Engineer: The target is the gammaproteobacterial protein ElaA: MTWMCCQFNELSSLQLYDVLQLRSAIFVVEQDCAYQDIDGLDTHSETRHLLHYNEAGELLAYLRILAAGVSYPDVAIGRVVTAASGRGQGLGHQLLDRGINAAKSVWPEQDLYLSAQAHLQHYYQRYGFITETAEYLEDGILHVGMRWQANTEYSKSS

The starting nanobody, numbered sequentially, is: QVQLVESGGGLVQAGGSLRLSCAASRRTSSALYMAWFRQAPGKEREFVAKIRTVDGSTTYGDSVKGRFTISRDKGKNTVYLQMDSLKPEDTAVYYCAAVHAERFTGSEEEAAYWGQGTQVTVSS

Predicted starting complex, target first:
Amino acid sequence: MTWMCCQFNELSSLQLYDVLQLRSAIFVVEQDCAYQDIDGLDTHSETRHLLHYNEAGELLAYLRILAAGVSYPDVAIGRVVTAASGRGQGLGHQLLDRGINAAKSVWPEQDLYLSAQAHLQHYYQRYGFITETAEYLEDGILHVGMRWQANTEYSKSS
Amino acid sequence: QVQLVESGGGLVQAGGSLRLSCAASRRTSSALYMAWFRQAPGKEREFVAKIRTVDGSTTYGDSVKGRFTISRDKGKNTVYLQMDSLKPEDTAVYYCAAVHAERFTGSEEEAAYWGQGTQVTVSS
């Protein structure tokens, strides 16, 4: 069981392929949502890719962290995904926990931001994200903007 | 809650100019775009212009391209729409919007916050 946080130039070609395959399988195919998932931000030098492999070499979990100003004005967590075969193992918790810690390690003074699918906002709230916006559509799916404040003591409970 | 307040609307003759302002009551610092929409009587709300908050890049609806200019004053939390060479078909209520959608296509459902609108009437 391997967790790694890489910049783009630290990813092997196979690791990059696995990431894009997982994102395509879930966000485009499973969610039946045609959109340009490969958006040119994966290759930015400050971008962080958080990957989780099982012992069989299958990529089970992924998220992307963008530096402030690359997309949102704040540090942005996105592409939060677990493989279908990895569901029911608590990987969503481990993924987000490690993502928050990785972002805090690189940018300790920066707020974190994400555009969450609205039905998942309570999930993110458990990690200290606060809903900041009304609902809006993105790629035909309802979203809310959520903020993790830089001076938040990181805890699932208050 | 963020409130957006439009101003600067009014009556103007065809060929004239008008400048709309949109003031935010609080920071819209997480918005990816500020945008203008308009709605003519009996029509759907239509995209007019957007400005990306990070880099100031702009995009315009086809019907206003070359005539309208969107701009932003970061210090005043204000977005402007300069409207030149106005035509009677520009008559509408103009709305300011804050957009948090990463892939904003110009659809009104993608906006999280709206102003109450300001009327622009262009007489022939």

How does it sit?

Analyst: Every structure and outcome here is computed, not measured. The nanobody's CDR3 follows the target's Glu132 to Asp139, forming backbone hydrogen bonds with Leu137 and Glu138 and a salt bridge with Asp139. CDR1 and CDR2 meet the target loop from Gly69 to Tyr72, and CDR1 also reaches the target's Tyr113 and Glu132.

Engineer: Do the nanobody mutations Ser29→Asn and Ser30→Asn together weaken or strengthen binding?

Analyst: Neither; predicted binding is steady. In CDR1, Asn30 gives up serine's hydrogen bond to the target's Glu132 for bonds to Asp74 and more packing, apparently an even trade. Asn29 finds no lasting partner. The starting design stays.

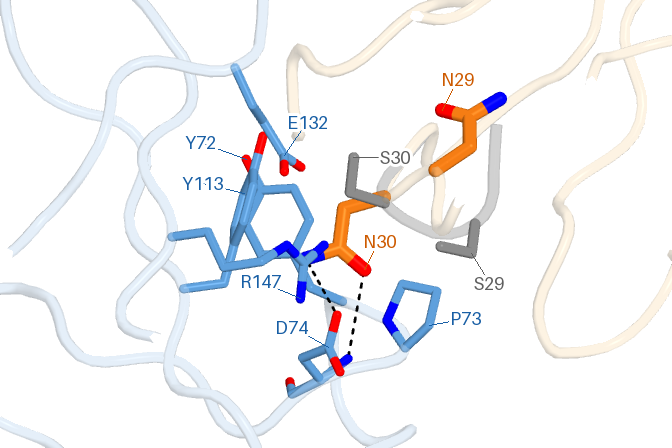
Ser29→Asn and Ser30→Asn near the target's Asp74, Tyr113 and Glu132, with old side chains gray, new ones orange and target residues blue. Dashes in these pictures mark polar contacts in a single prediction; the text follows the consensus of the predictions, so the two can differ.

Engineer: Consider Glu109→Asp with Ala112→Trp in CDR3. Does that raise, lower or preserve binding?

Analyst: It lowers predicted binding sharply and is discarded. Glu109 packed and paired backbones with the target's Leu137, while Ala112 skimmed Thr133 to Tyr136. No reliable pose emerges, so crowding by tryptophan is only a guess.

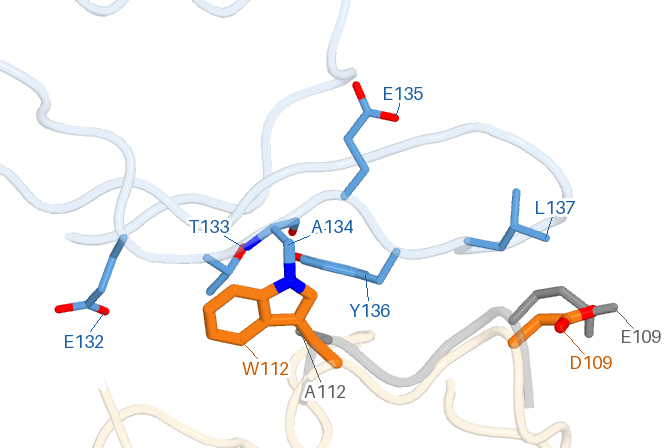
Glu109→Asp and Ala112→Trp beside the target's Glu132 to Leu137.

Engineer: So if I introduce His100→Leu in CDR3, does binding go down?

Analyst: Yes, predicted binding drops, so histidine stays. It packed against the target's Thr133 and Tyr136, with a backbone hydrogen bond to Tyr72. The mutant's placement is uncertain, but branched leucine may replace a flat ring poorly.

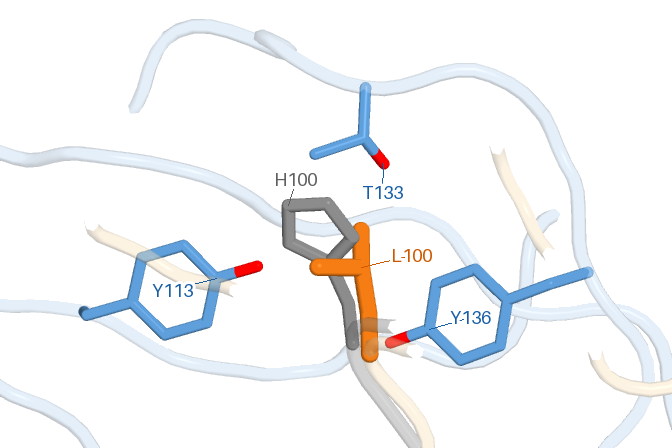
His100→Leu near the target's Thr133 and Tyr136.

Engineer: Is Ser29→Arg with Thr53→Arg harmful or helpful to the complex?

Analyst: Helpful, in the prediction, making this the best design so far. Both old residues only grazed the target's Pro73. Arg53 in CDR2 now packs against it, while Arg29 approaches the target's Arg147, a like charge. Added positive charge may suit this largely acidic site, but neither mutation can take sole credit.

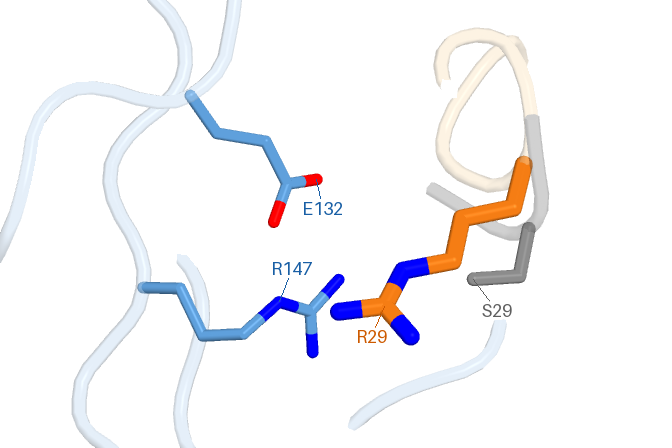
Ser29→Arg near the target's Glu132 and Arg147.

Engineer: On that design, do Glu110→Val and Ala111→Leu in CDR3 weaken or strengthen binding?

Analyst: They weaken predicted binding and are dropped. Val110, previously peripheral, packs against the target's Tyr136 and Leu137 and takes over Glu109's backbone bond. The binder's Ala101 loses its Tyr136 contact, and Leu111 stays marginal. The loop seems to shift, displacing useful contacts.

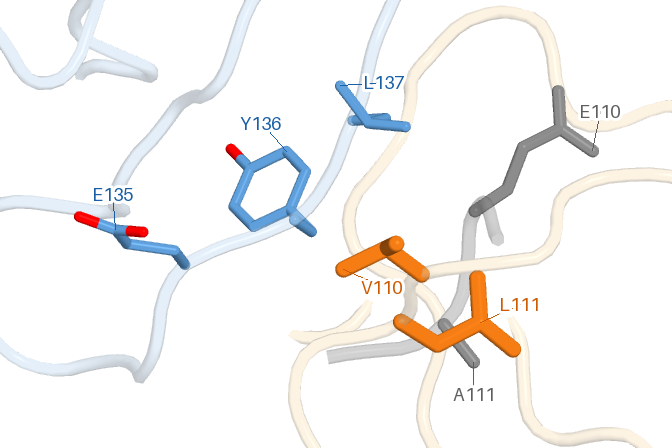
Glu110→Val and Ala111→Leu by the target's Glu135 to Leu137, with the old binder laid onto the new pose.

Engineer: Consider Ser30→Trp with Ala111→Val. What happens to binding?

Analyst: Predicted binding falls steeply, with no dependable pose, so neither is kept. Ser30 was hydrogen-bonding to the target's Glu132 and Arg147, while Ala111 hardly made contact. Tryptophan may not fit that polar spot, though valine could contribute.

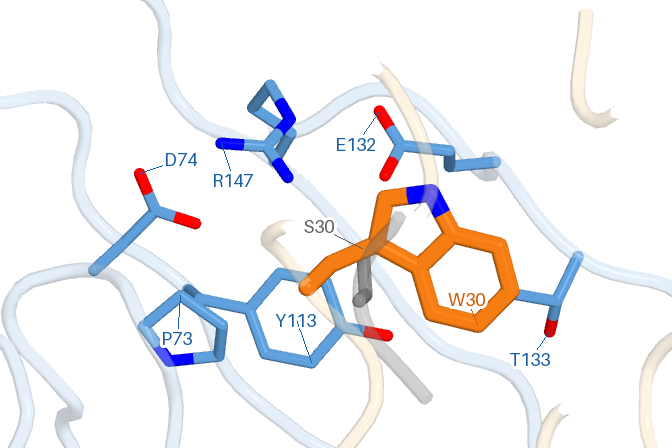
Ser30→Trp among the target's Tyr113, Glu132 and Arg147.

Engineer: If I introduce His100→Gly, does binding go down?

Analyst: Yes, the predicted drop is large, and histidine stays again. The pose is unresolved, but glycine has no side chain to rest against the target's Thr133 and Tyr136, and it may also loosen the loop.

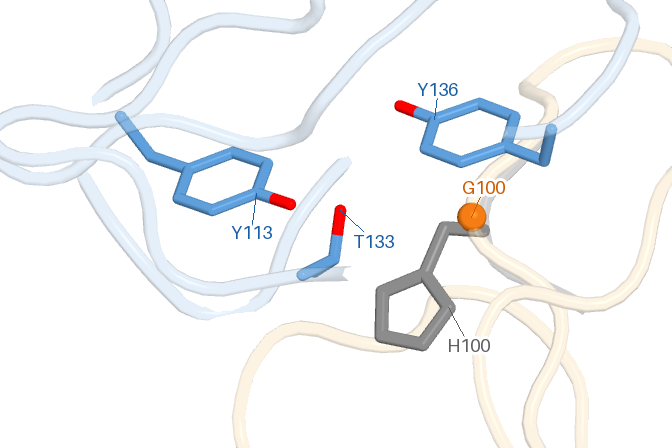
His100→Gly near the target's Thr133 and Tyr136.

Engineer: Is Glu110→Trp harmful or helpful?

Analyst: It is predicted to be very harmful and is rejected. Glu110 only brushed the target's Tyr136 and Leu137, and the mutant has no trustworthy pose. Those contacts don't explain so large a loss.

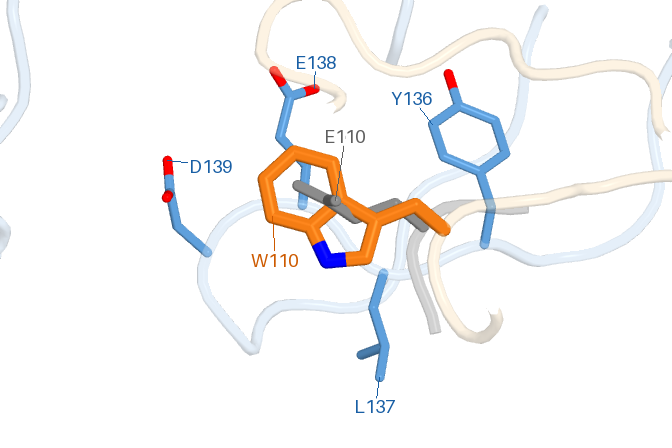
Glu110→Trp beside the target's Tyr136 to Asp139.

Engineer: Does His100→Phe with Glu110→Gly weaken or strengthen binding?

Analyst: Neither; predicted binding holds, and the best design so far stands. Phe100 retains histidine's contacts with the target's Tyr72, Thr133 and Tyr136, and Gly110 remains peripheral. Set beside leucine and glycine, this suggests position 100 needs a flat aromatic ring.

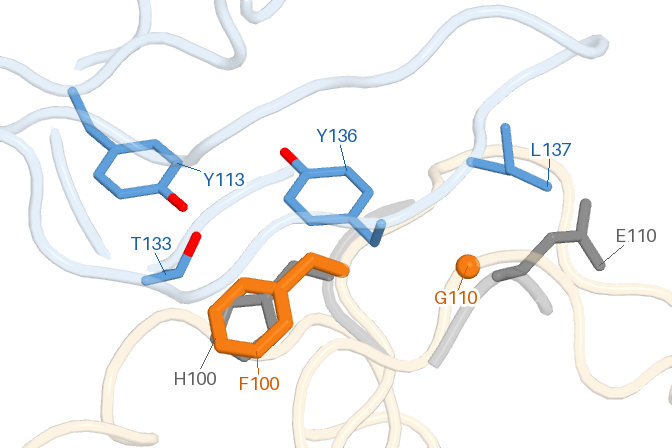
His100→Phe and Glu110→Gly near the target's Thr133, Tyr136 and Leu137.

Engineer: Consider Ala101→Tyr with Glu110→Gln. Is binding raised, lowered or preserved?

Analyst: Greatly lowered, in the prediction, so both are dropped. Ala101 in CDR3 nestled against the target's Tyr136 and Glu138, where tyrosine may lack room. With two mutations and no settled pose, that is tentative.

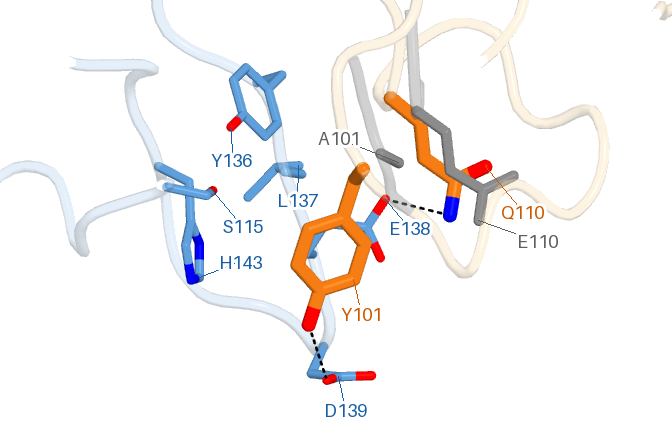
Ala101→Tyr and Glu110→Gln beside the target's Tyr136 to Asp139.

Engineer: So if I introduce Arg29→Gly and Ala101→Asp, does binding go down?

Analyst: Yes, predicted binding plunges, and neither carries forward. Arg29 lay near the target's Arg147, and Ala101 against its Glu138. No firm pose emerges, but aspartate beside that glutamate could be repelled. Losing arginine may matter too.

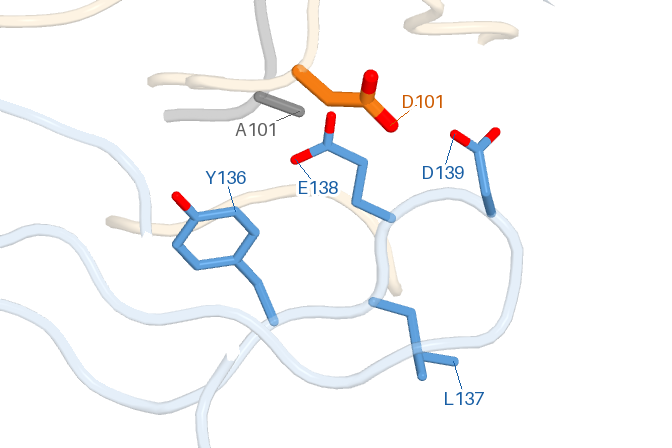
Ala101→Asp near the target's Glu138 and Asp139.

Engineer: Is Leu32→Ile in CDR1 harmful or helpful?

Analyst: Helpful, by prediction, and it becomes the best design so far. Isoleucine packs against the target's Ser71 and Tyr72 as leucine did, while the binder's Val54 gains contact with Pro73. Branching nearer the backbone may seat the loops better.

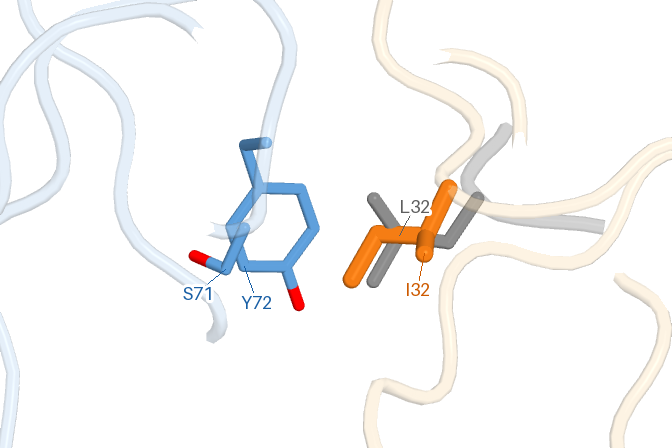
Leu32→Ile against the target's Ser71 and Tyr72.

Engineer: From there, does Ser30→Asp weaken or strengthen binding?

Analyst: It weakens predicted binding, so serine stays. Aspartate gains a salt bridge with the target's Arg147 but loses hydrogen bonds to its Tyr113 and Glu132, and the binder's Val54 leaves Pro73. Repulsion from Glu132 probably helps outweigh the bridge.

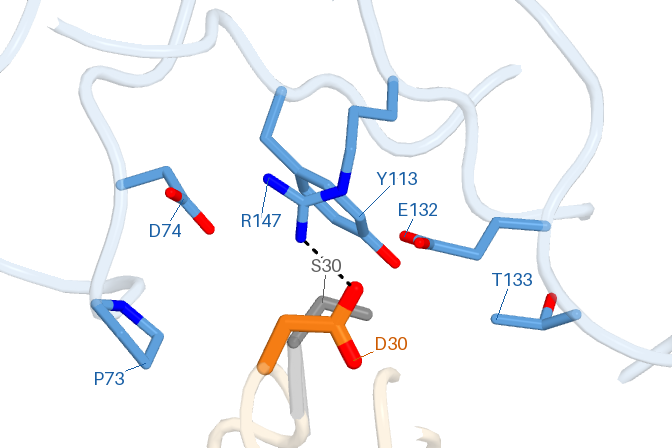
Ser30→Asp among the target's Tyr113, Glu132 and Arg147.

Engineer: Consider Ala101→Tyr alone. Does it raise, lower or preserve binding?

Analyst: It lowers predicted binding severely and is discarded. Tyrosine hydrogen-bonds to the target's Asp139 but loses alanine's packing on Tyr136, and the binder's Glu102 loses its backbone bond to Glu138. Bulk here appears to push CDR3 out of place.

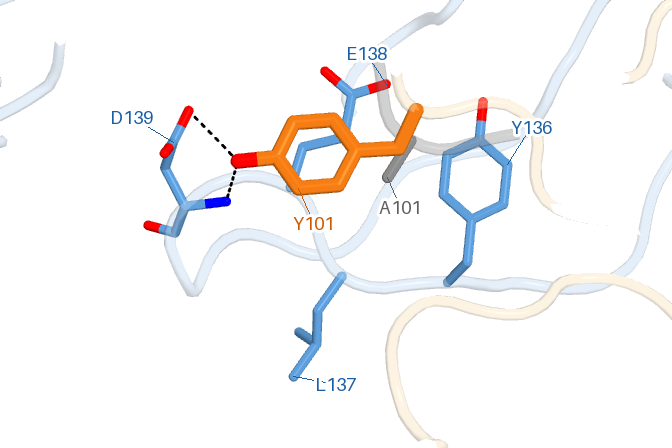
Ala101→Tyr beside the target's Tyr136 to Asp139.

Engineer: If I introduce Arg52→Asn and Arg103→Asn, does binding go down?

Analyst: Yes, predicted binding falls, so both arginines stay. In CDR2, Asn52 loses the hydrogen bond to the target's Val70 backbone. In CDR3, Asn103 hydrogen-bonds to the target's Asp139 but forfeits salt bridges with Glu138 and Asp139 and packing on Tyr35. Reach and charge probably both count.

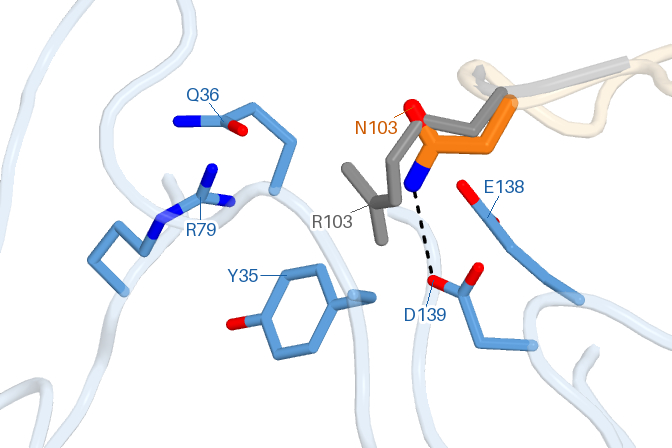
Arg103→Asn near the target's Tyr35, Glu138 and Asp139.

Engineer: Is Val54→Asn with His100→Phe harmful or helpful?

Analyst: Neither; it is predicted to be roughly neutral and isn't adopted. Phenylalanine again preserves histidine's contacts. Asn54 in CDR2 trades packing on the target's Gly69 and Pro73 for hydrogen bonds to the Gly69 and Val70 backbone. The binder's Arg52 loses its Val70 bond and Ser30 switches partners, so the changes seem to cancel.

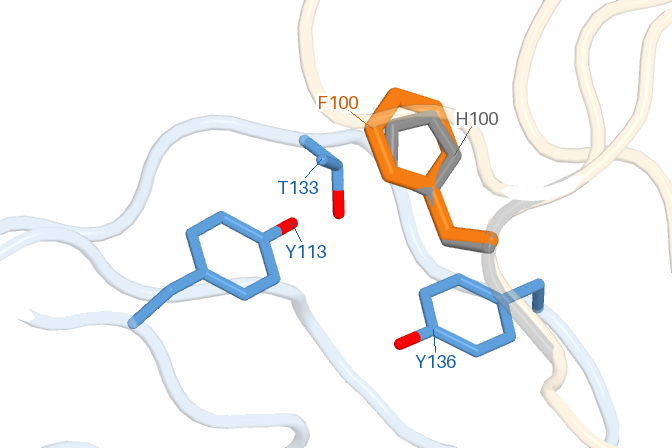
His100→Phe near the target's Thr133 and Tyr136.

Engineer: Do Ala101→Gly and Tyr113→His, both in the binder's CDR3, weaken or strengthen binding?

Analyst: They strengthen predicted binding and are kept. Gly101 now only skims the target's Tyr136 and Glu138. His113 still packs against Thr133 but loses tyrosine's hydrogen bond to the Glu132 backbone. These lighter contacts don't explain the gain. Smaller residues may let CDR3 settle, but their separate effects are unknown.

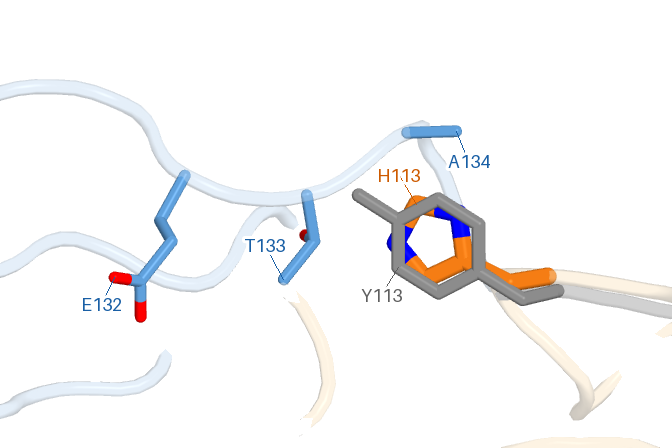
The binder's Tyr113→His beside the target's Glu132 to Ala134.

Engineer: Which design is best overall?

Analyst: That last one, with far better predicted binding than the start and a confidently modelled interface. It carries Ser29→Arg, Leu32→Ile, Thr53→Arg, Ala101→Gly and Tyr113→His, and its Arg29 now forms a salt bridge with the target's Glu132.

Its sequence is: QVQLVESGGGLVQAGGSLRLSCAASRRTRSAIYMAWFRQAPGKEREFVAKIRRVDGSTTYGDSVKGRFTISRDKGKNTVYLQMDSLKPEDTAVYYCAAVHGERFTGSEEEAAHWGQGTQVTVSS

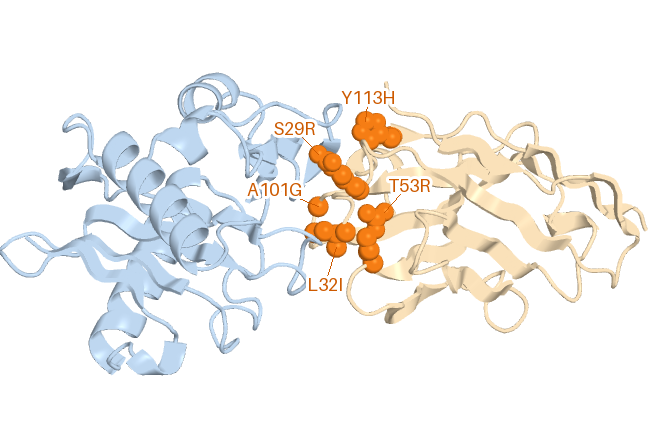
The final complex, with the target pale blue, the binder pale orange and side chains that differ from the start as orange spheres.

Engineer: What does this target want from a binder?

Analyst: The predictions favor a CDR3 whose backbone at Glu102 and Glu109 hydrogen-bonds to the target's Glu138 and Leu137. They favor histidine or phenylalanine at binder position 100 against the target's Thr133 and Tyr136, glycine or alanine at 101, and arginine at 103 facing the acidic Glu138 and Asp139. Histidine at 113 works alongside Gly101.

In the binder's other loops, they favor a small, neutral polar residue at 30, isoleucine at 32 against the target's Tyr72, and arginines at 29, 52 and 53, though those were only changed in pairs.

They disfavor aspartate at 30, losing the ring at 100, tyrosine at 101 and tryptophan at 110. Less certainly, they argue against aspartate at 101 or 109 and added bulk at 30, 111 or 112. Above all, they disfavor new contacts that displace CDR3's backbone hydrogen bonds.